Minibinder variants against a Mammaliicoccus DUF3846 protein

The target was a DUF3846 domain-containing protein from Mammaliicoccus, possibly a single domain of it. Its binding site combined a largely nonpolar patch of strands with a short helix and the helical region and tail at the C-terminus.

Target sequence: MAYLFYDENTQDFKKIEREENESNLELFYKHLNSNTVQIVMFKDGITAWVDENSLLTGNYSHVHYITEDGYTSSVVGNIIFTGTKGEDTADLTNEQIEYIKNKLKIDTMSIEEYLDKNKSEYNDGI

Starting binder, 90 residues: MIEQIRRIIRLILRDAGLVVYPPDGSEPSIRIRDKIIPPKAFFILVALSVLIREAKNGTLSPKRKRDILRGVRKSKDPEIRRIADELLAQ

Folding the sequences together gives this model.
Amino acid sequence: MAYLFYDENTQDFKKIEREENESNLELFYKHLNSNTVQIVMFKDGITAWVDENSLLTGNYSHVHYITEDGYTSSVVGNIIFTGTKGEDTADLTNEQIEYIKNKLKIDTMSIEEYLDKNKSEYNDGI
Amino acid sequence: MIEQIRRIIRLILRDAGLVVYPPDGSEPSIRIRDKIIPPKAFFILVALSVLIREAKNGTLSPKRKRDILRGVRKSKDPEIRRIADELLAQ
């Protein structure tokens, strides 16, 4: 029935669904303002979809730290969360929605806040 | 300028194992992976992407460009260092 959309600007969740005759990719491209996507996988069959090219284009305004069981991932921009059924994208169950809202800790900051907090960093580890 | 910055971004991602180079020599692609980018590399990628946006919008700060590229010059990858030097000379 629904996917979850996390809007980088409002920093809240909205349920979204495909329109009639809309593919999953068409829905994702529309909400992510992109023509390519990549995934980040979480536990319990939860997949996060983000713009694959955000770091090449700069077409985003916020950086997110997503922490799951003490492990932190960094992503940027709008995020779509979906479930999984085999190899296919599926609607989120109520349990998965609760997991995303209550077990994933999403800490969002603007690009300017992120750059300011990290301005003394060096390229030593790359 | 923008394409040189994008090349640095792709090299950083390659060095982190996030770019696939087909064995037949066709165009490389960035593949979806669950590999964690080290925090310092991620910061540099974000900073470089901001330079791209500012260059597109005509709002590029010369100081920000220099500060970021001097940090990039500390890379262990000699090709990244070479491109950063070319950008700093502009």

All structures and binding effects described here were inferred by computation, and none was measured.

At the start, binder helix 2 lay across the target's Leu55, Val63, Val76 and Tyr114, while helix 1 covered the target's Leu56. Each variant was compared with the parent sequence, meaning the best design up to that point. Residues belong to the binder unless assigned to the target.

1. Phe42→Arg, in helix 2, decreased predicted affinity. The phenyl ring had rested on the target's strand residues Ser74, Val75 and Val76, whereas the arginine could not be placed reliably. A charged group probably suited this mostly nonpolar surface poorly, and Phe42 stayed.

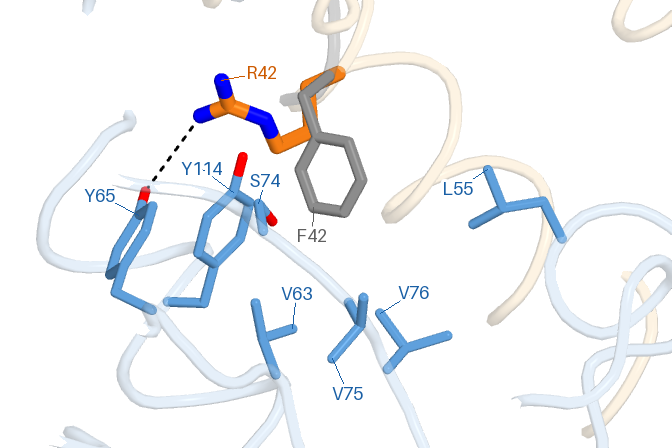
Phe42→Arg, with the old side chain in gray, the new one in orange and target residues, including Ser74, Val75 and Val76, in blue. These views use one predicted model apiece and draw its polar contacts as dashes; the description keeps to bonds found in a majority of the models.

2. Ile52→Leu and Arg53→Tyr, both in helix 2, gave a predicted loss. Arg53 had lain against the target's Gly58 and hydrogen-bonded to its Tyr60 backbone, but tyrosine only grazed the glycine. Position 52 made little contact either way. Hydrogen bonds from Arg6 and Lys56 to the target's Leu56 and Thr57 backbone also disappeared. Neither mutation could be blamed alone, and both were dropped.

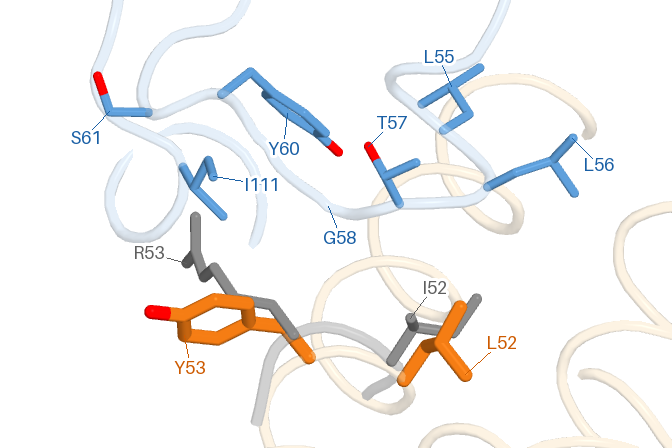
Arg53→Tyr and Ile52→Leu beside target residues Leu56, Thr57, Gly58 and Tyr60.

3. Phe43→Thr with Ile44→Ser, in helix 2, left predicted binding about the same. Threonine gave up the ring's contacts with the target's Leu115 and Glu121, but still hydrogen-bonded to its Tyr114 and met its Asn118 and Tyr122. Serine added little where isoleucine had made no lasting contact. Val46 now reached the target's Leu115, perhaps compensating. The parent sequence was retained.

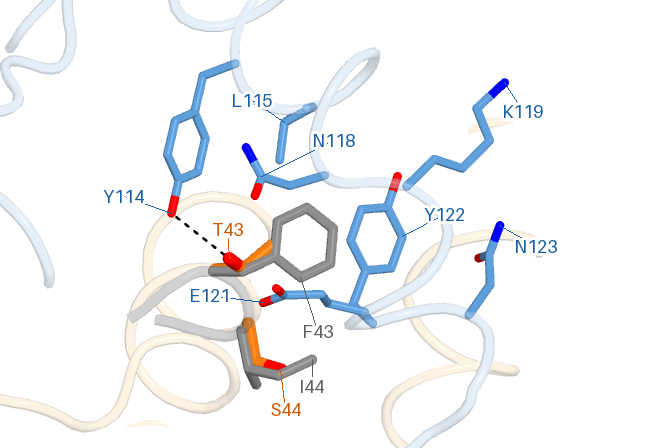
Phe43→Thr and Ile44→Ser with target residues Tyr114, Leu115, Asn118 and Tyr122.

4. With Tyr21→Ala, in a loop, predicted affinity increased. The tyrosine had no stable partner on the target, and alanine merely brushed the target's Glu52. Elsewhere, Arg33 gained packing and a hydrogen bond with the target's Gln38, plus a main-chain hydrogen bond with its Ile39. Removing the bulky ring may have let the loop settle against that strand. Ala21 was carried forward.

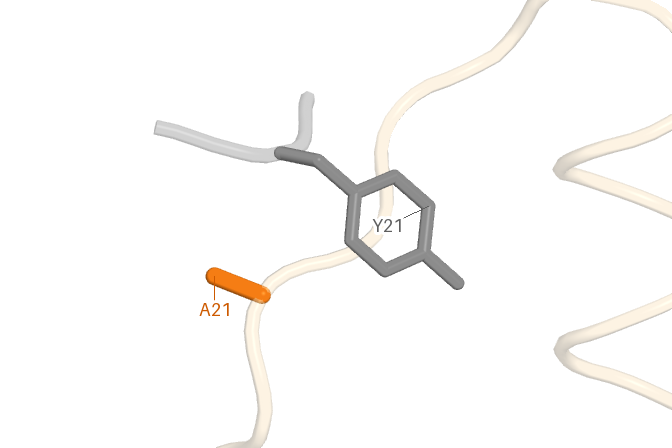
Tyr21→Ala, with the old binder laid onto the new pose and no target residue near enough to draw.

5. Phe42→Trp made no appreciable difference to predicted affinity. The indole covered the target's Ser74, Val75 and Val76 as the phenyl had, suggesting that this patch accepted either aromatic ring more readily than arginine. New contacts from Ile9 and Asp67 brought no evident benefit, and phenylalanine remained.

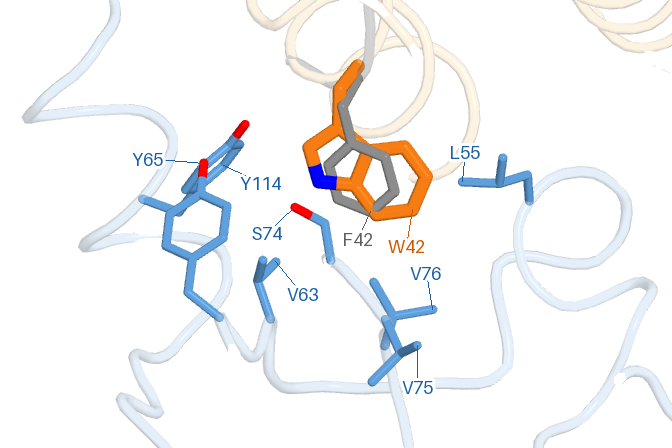
Phe42→Trp among target residues Val63, Tyr65, Ser74, Val75 and Val76.

6. The variant combining Val19→Pro in a loop with Ile68→Val in helix 3 was predicted to bind better. Proline lightly touched the target's Gln38, where valine had lacked a consistent contact, and position 68 stayed on the target's Tyr122. Ile9 picked up the target's Leu55, and Phe42 the target's Val63 and Tyr65. Proline may have stiffened the loop, or the smaller valine may have eased packing, but their effects were not separated. Both entered the parent sequence.

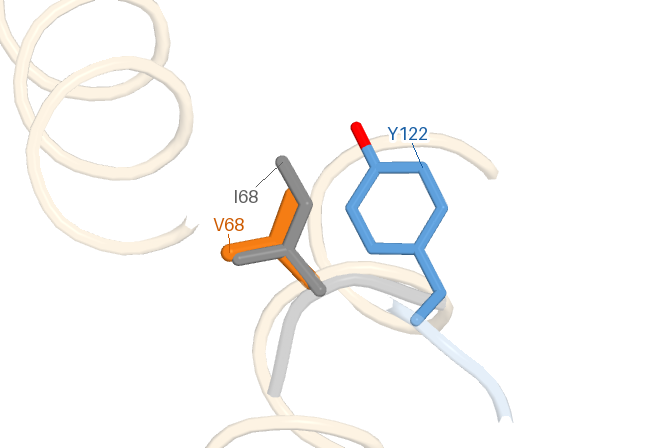
Ile68→Val next to the target's Tyr122.

7. Predicted binding was weaker after the loop mutations Ile30→Leu and Arg33→Lys. Ile30 had nestled among the target's Leu25, Val37, Ile39 and Trp49, while leucine only skimmed that Ile39. Lysine still lay on the target's Gln38 but lacked the hydrogen bonds Arg33 had made with the target's Gln38, Ile39 and Ser74. Arg31 also lost a main-chain bond. These chemically conservative changes together appeared to loosen the loop, and neither was kept.

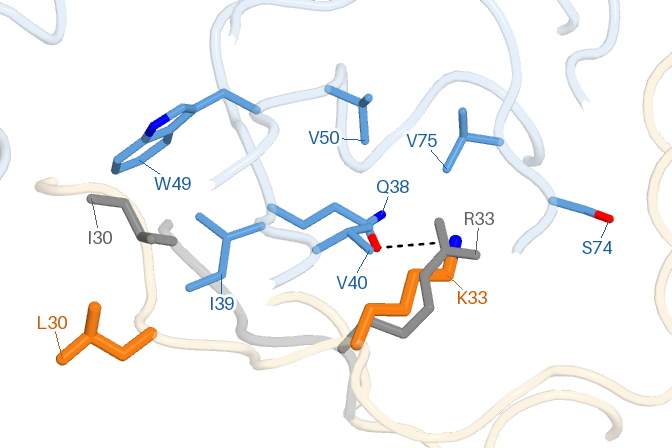
Arg33→Lys and Ile30→Leu near target residues Gln38, Ile39, Trp49 and Ser74.

8. Ala47→Leu, in helix 2, left predicted affinity essentially unchanged. The longer side chain packed against the target's Leu115, which alanine had scarcely reached. Contacts from Ile9, Phe42 and Lys74 were lost, possibly cancelling the benefit, and Ala47 stayed.

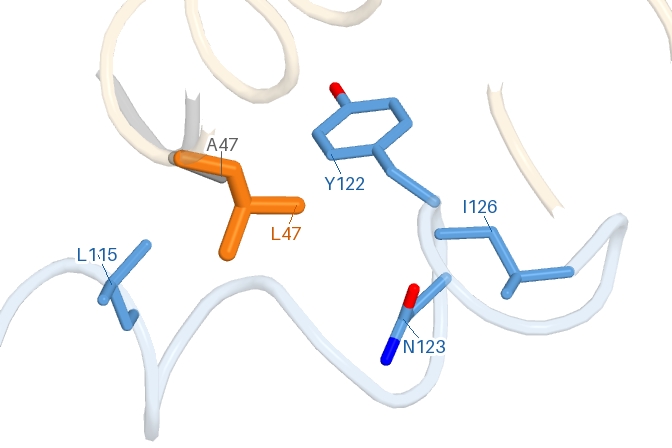
Ala47→Leu with target residues Leu115, Tyr122, Asn123 and Ile126.

9. Arg31→Leu in the loop and Arg64→Tyr in helix 3 produced neither a predicted gain nor a loss. Leucine preserved the packing on the target's Glu52 and the main-chain hydrogen bonds to its Val37 and Ile39, bonds that do not involve the side chain. Both residues at position 64 made only glancing contact with the target's Leu115 and Tyr122. The pair was not adopted.

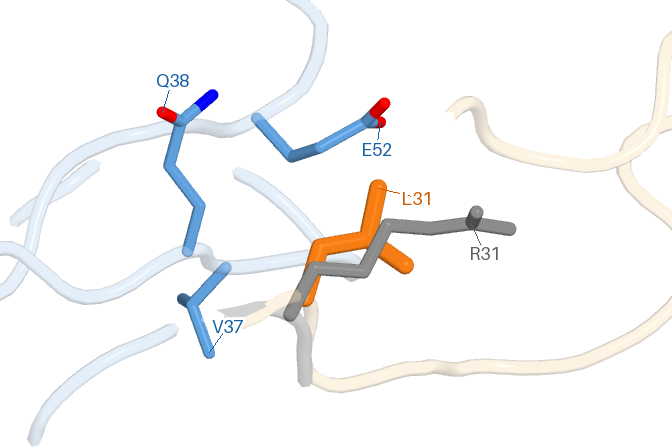
Arg31→Leu beside target residues Val37, Gln38 and Glu52.

10. Ile30→Met in the loop with Val46→Glu in helix 2 caused a large predicted loss. Val46 had sat against the target's Val63 and Tyr114. Glutamate kept those contacts and hydrogen-bonded to the tyrosine, but this probably did not repay the cost of burying a carboxylate. Methionine also gave up the target's Leu25 and Ile39, so either mutation could have contributed. Both were discarded.

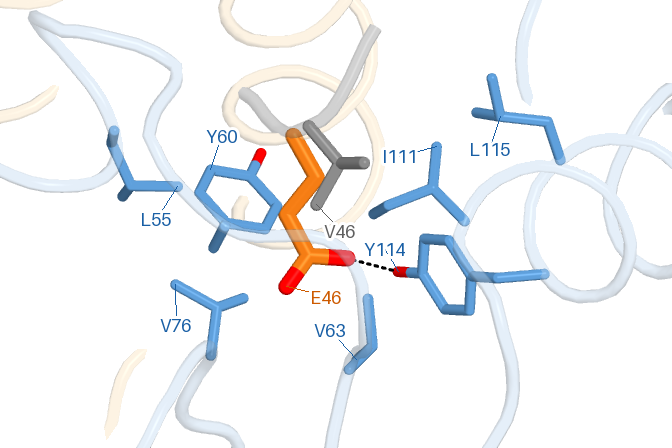
Val46→Glu among target residues Leu55, Val63, Val76 and Tyr114.

11. Ile44→Phe, in helix 2, yielded a predicted gain. In this parent sequence, isoleucine had packed only against the target's Ile126, whereas the ring also spanned its Glu121, Tyr122 and Gly125. Lys40 gained a salt bridge to the target's Glu121, and Gly71 a main-chain hydrogen bond to its Ile126, although Ser75 lost contact there. The broad aromatic face seemed to give the target's tail a better seat, and Phe44 was carried forward.

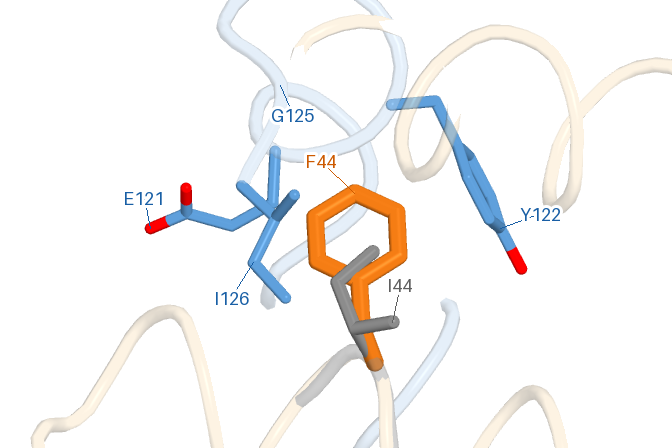
Ile44→Phe with target residues Glu121, Tyr122, Gly125 and Ile126.

12. Arg6→Tyr in helix 1, together with the reversal Phe44→Ile, made predicted binding much weaker. Tyrosine still lay on the target's Leu56 but lost arginine's hydrogen bond to that backbone. Isoleucine held the target's Tyr122 and Ile126 without reaching its Glu121 or Gly125, and the salt bridge from Lys40 to that glutamate disappeared. The reversal probably explained part of the drop, given variant 11, but the share due to Tyr6 was unresolved. Arg6 and Phe44 stayed.

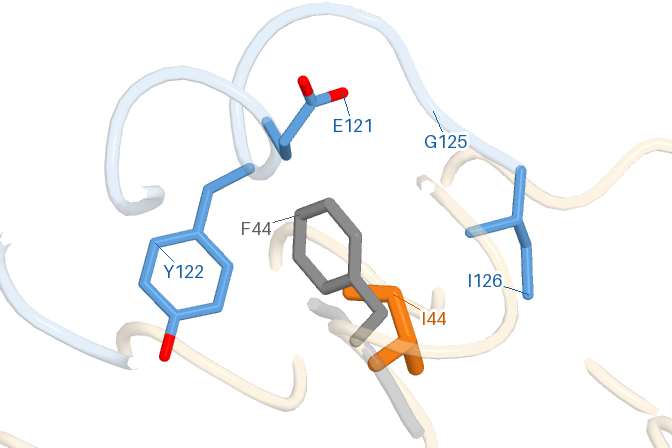
Phe44→Ile with target residues Glu121, Tyr122, Gly125 and Ile126.

13. Predicted affinity held steady with Asp67→Glu in helix 3. Both acids leaned on the target's Tyr122, so the extra methylene apparently offered little. Lys40 exchanged a salt bridge with the target's Asp124 for packing on its Ile126. Asp67 was retained.

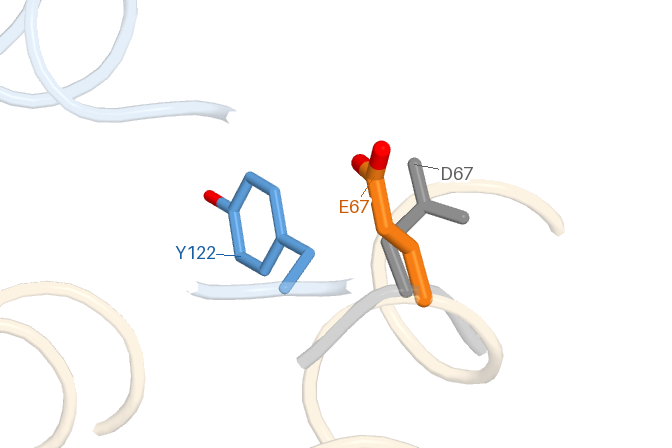
Asp67→Glu next to the target's Tyr122.

14. The loop variant Ile32→Tyr was predicted to bind about as well as the parent sequence. Either side chain rested on the target's Ile39, and no other contact changed, suggesting room for an aliphatic or an aromatic group. Ile32 remained.

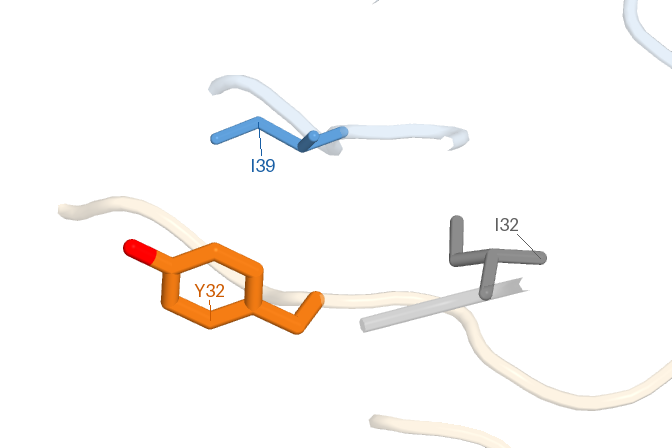
Ile32→Tyr beside the target's Ile39, with the old binder laid onto the new pose.

15. Arg53→Asn, in helix 2, had little effect on predicted binding. The shorter side chain lost the hydrogen bond to the target's Tyr60 backbone and only just reached its Thr57 and Gly58. That bond therefore looked dispensable, and its loss alone was unlikely to explain variant 2. The mutation was not taken forward.

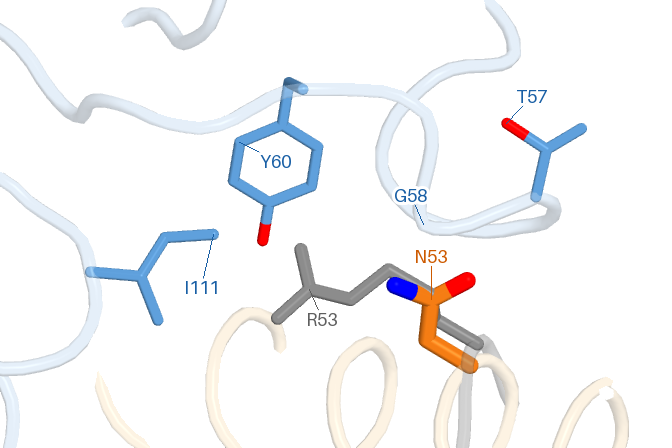
Arg53→Asn near target residues Thr57, Gly58 and Tyr60.

16. Arg64→Met, in helix 3, was neutral for predicted affinity. A salt bridge with the target's Glu112 gave way to faint contact with its Leu115 and Tyr122. The bridge had not appeared in every earlier model and probably contributed little. The parent sequence stood.

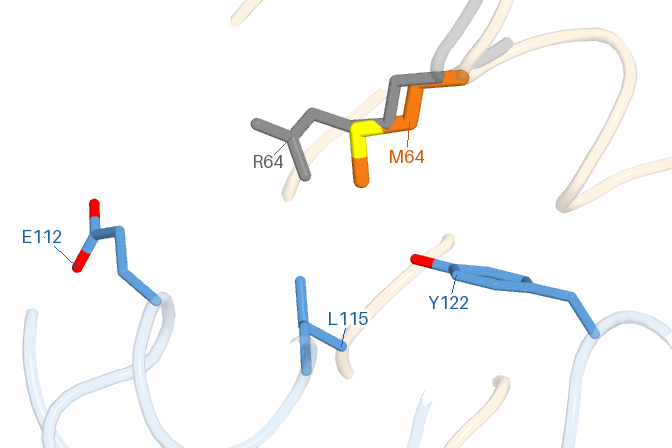
Arg64→Met with target residues Glu112, Leu115 and Tyr122.

The best design overall was variant 11, which carried Val19→Pro, Tyr21→Ala, Ile44→Phe and Ile68→Val. It was predicted to bind far better than the start, and its interface was modelled with confidence.

Final binder: MIEQIRRIIRLILRDAGLPVAPPDGSEPSIRIRDKIIPPKAFFFLVALSVLIREAKNGTLSPKRKRDVLRGVRKSKDPEIRRIADELLAQ

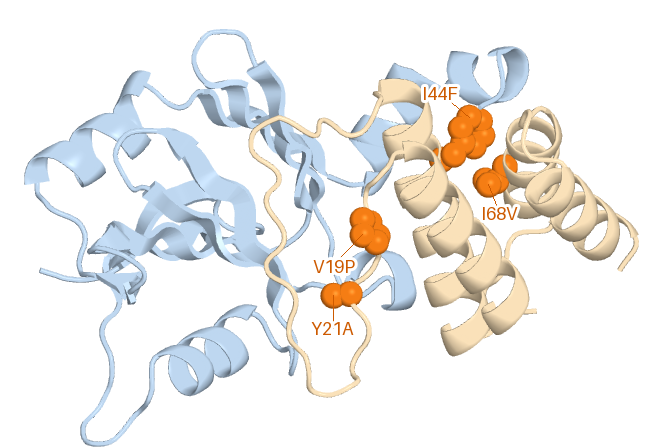
The final complex, with the target in pale blue, the binder in pale orange and side chains that differ from the start as orange spheres.

For this target, the predictions favored a nonpolar face on binder helix 2: phenylalanine or tryptophan at 42 over the target's strands, valine at 46 against its Val63 and Tyr114, and phenylalanine at 44 against its C-terminal residues. Arg6, Ile9, Leu45 and Ser49 covered the target's Leu55 and Leu56, though none was tested alone. Near the target's Ile39, the predictions favored a loop with a small residue at 21 and with Ile30 and Arg33 intact, the latter two judged only from paired mutations. Pro19 and Val68 were likewise supported only as a pair.

Positions 31, 32, 43, 47, 53, 64 and 67 each tolerated a substitution without a predicted gain. The predictions argued against arginine at 42 and, less directly, against glutamate at 46, leucine or methionine at 30, and the combination of Leu52 with Tyr53.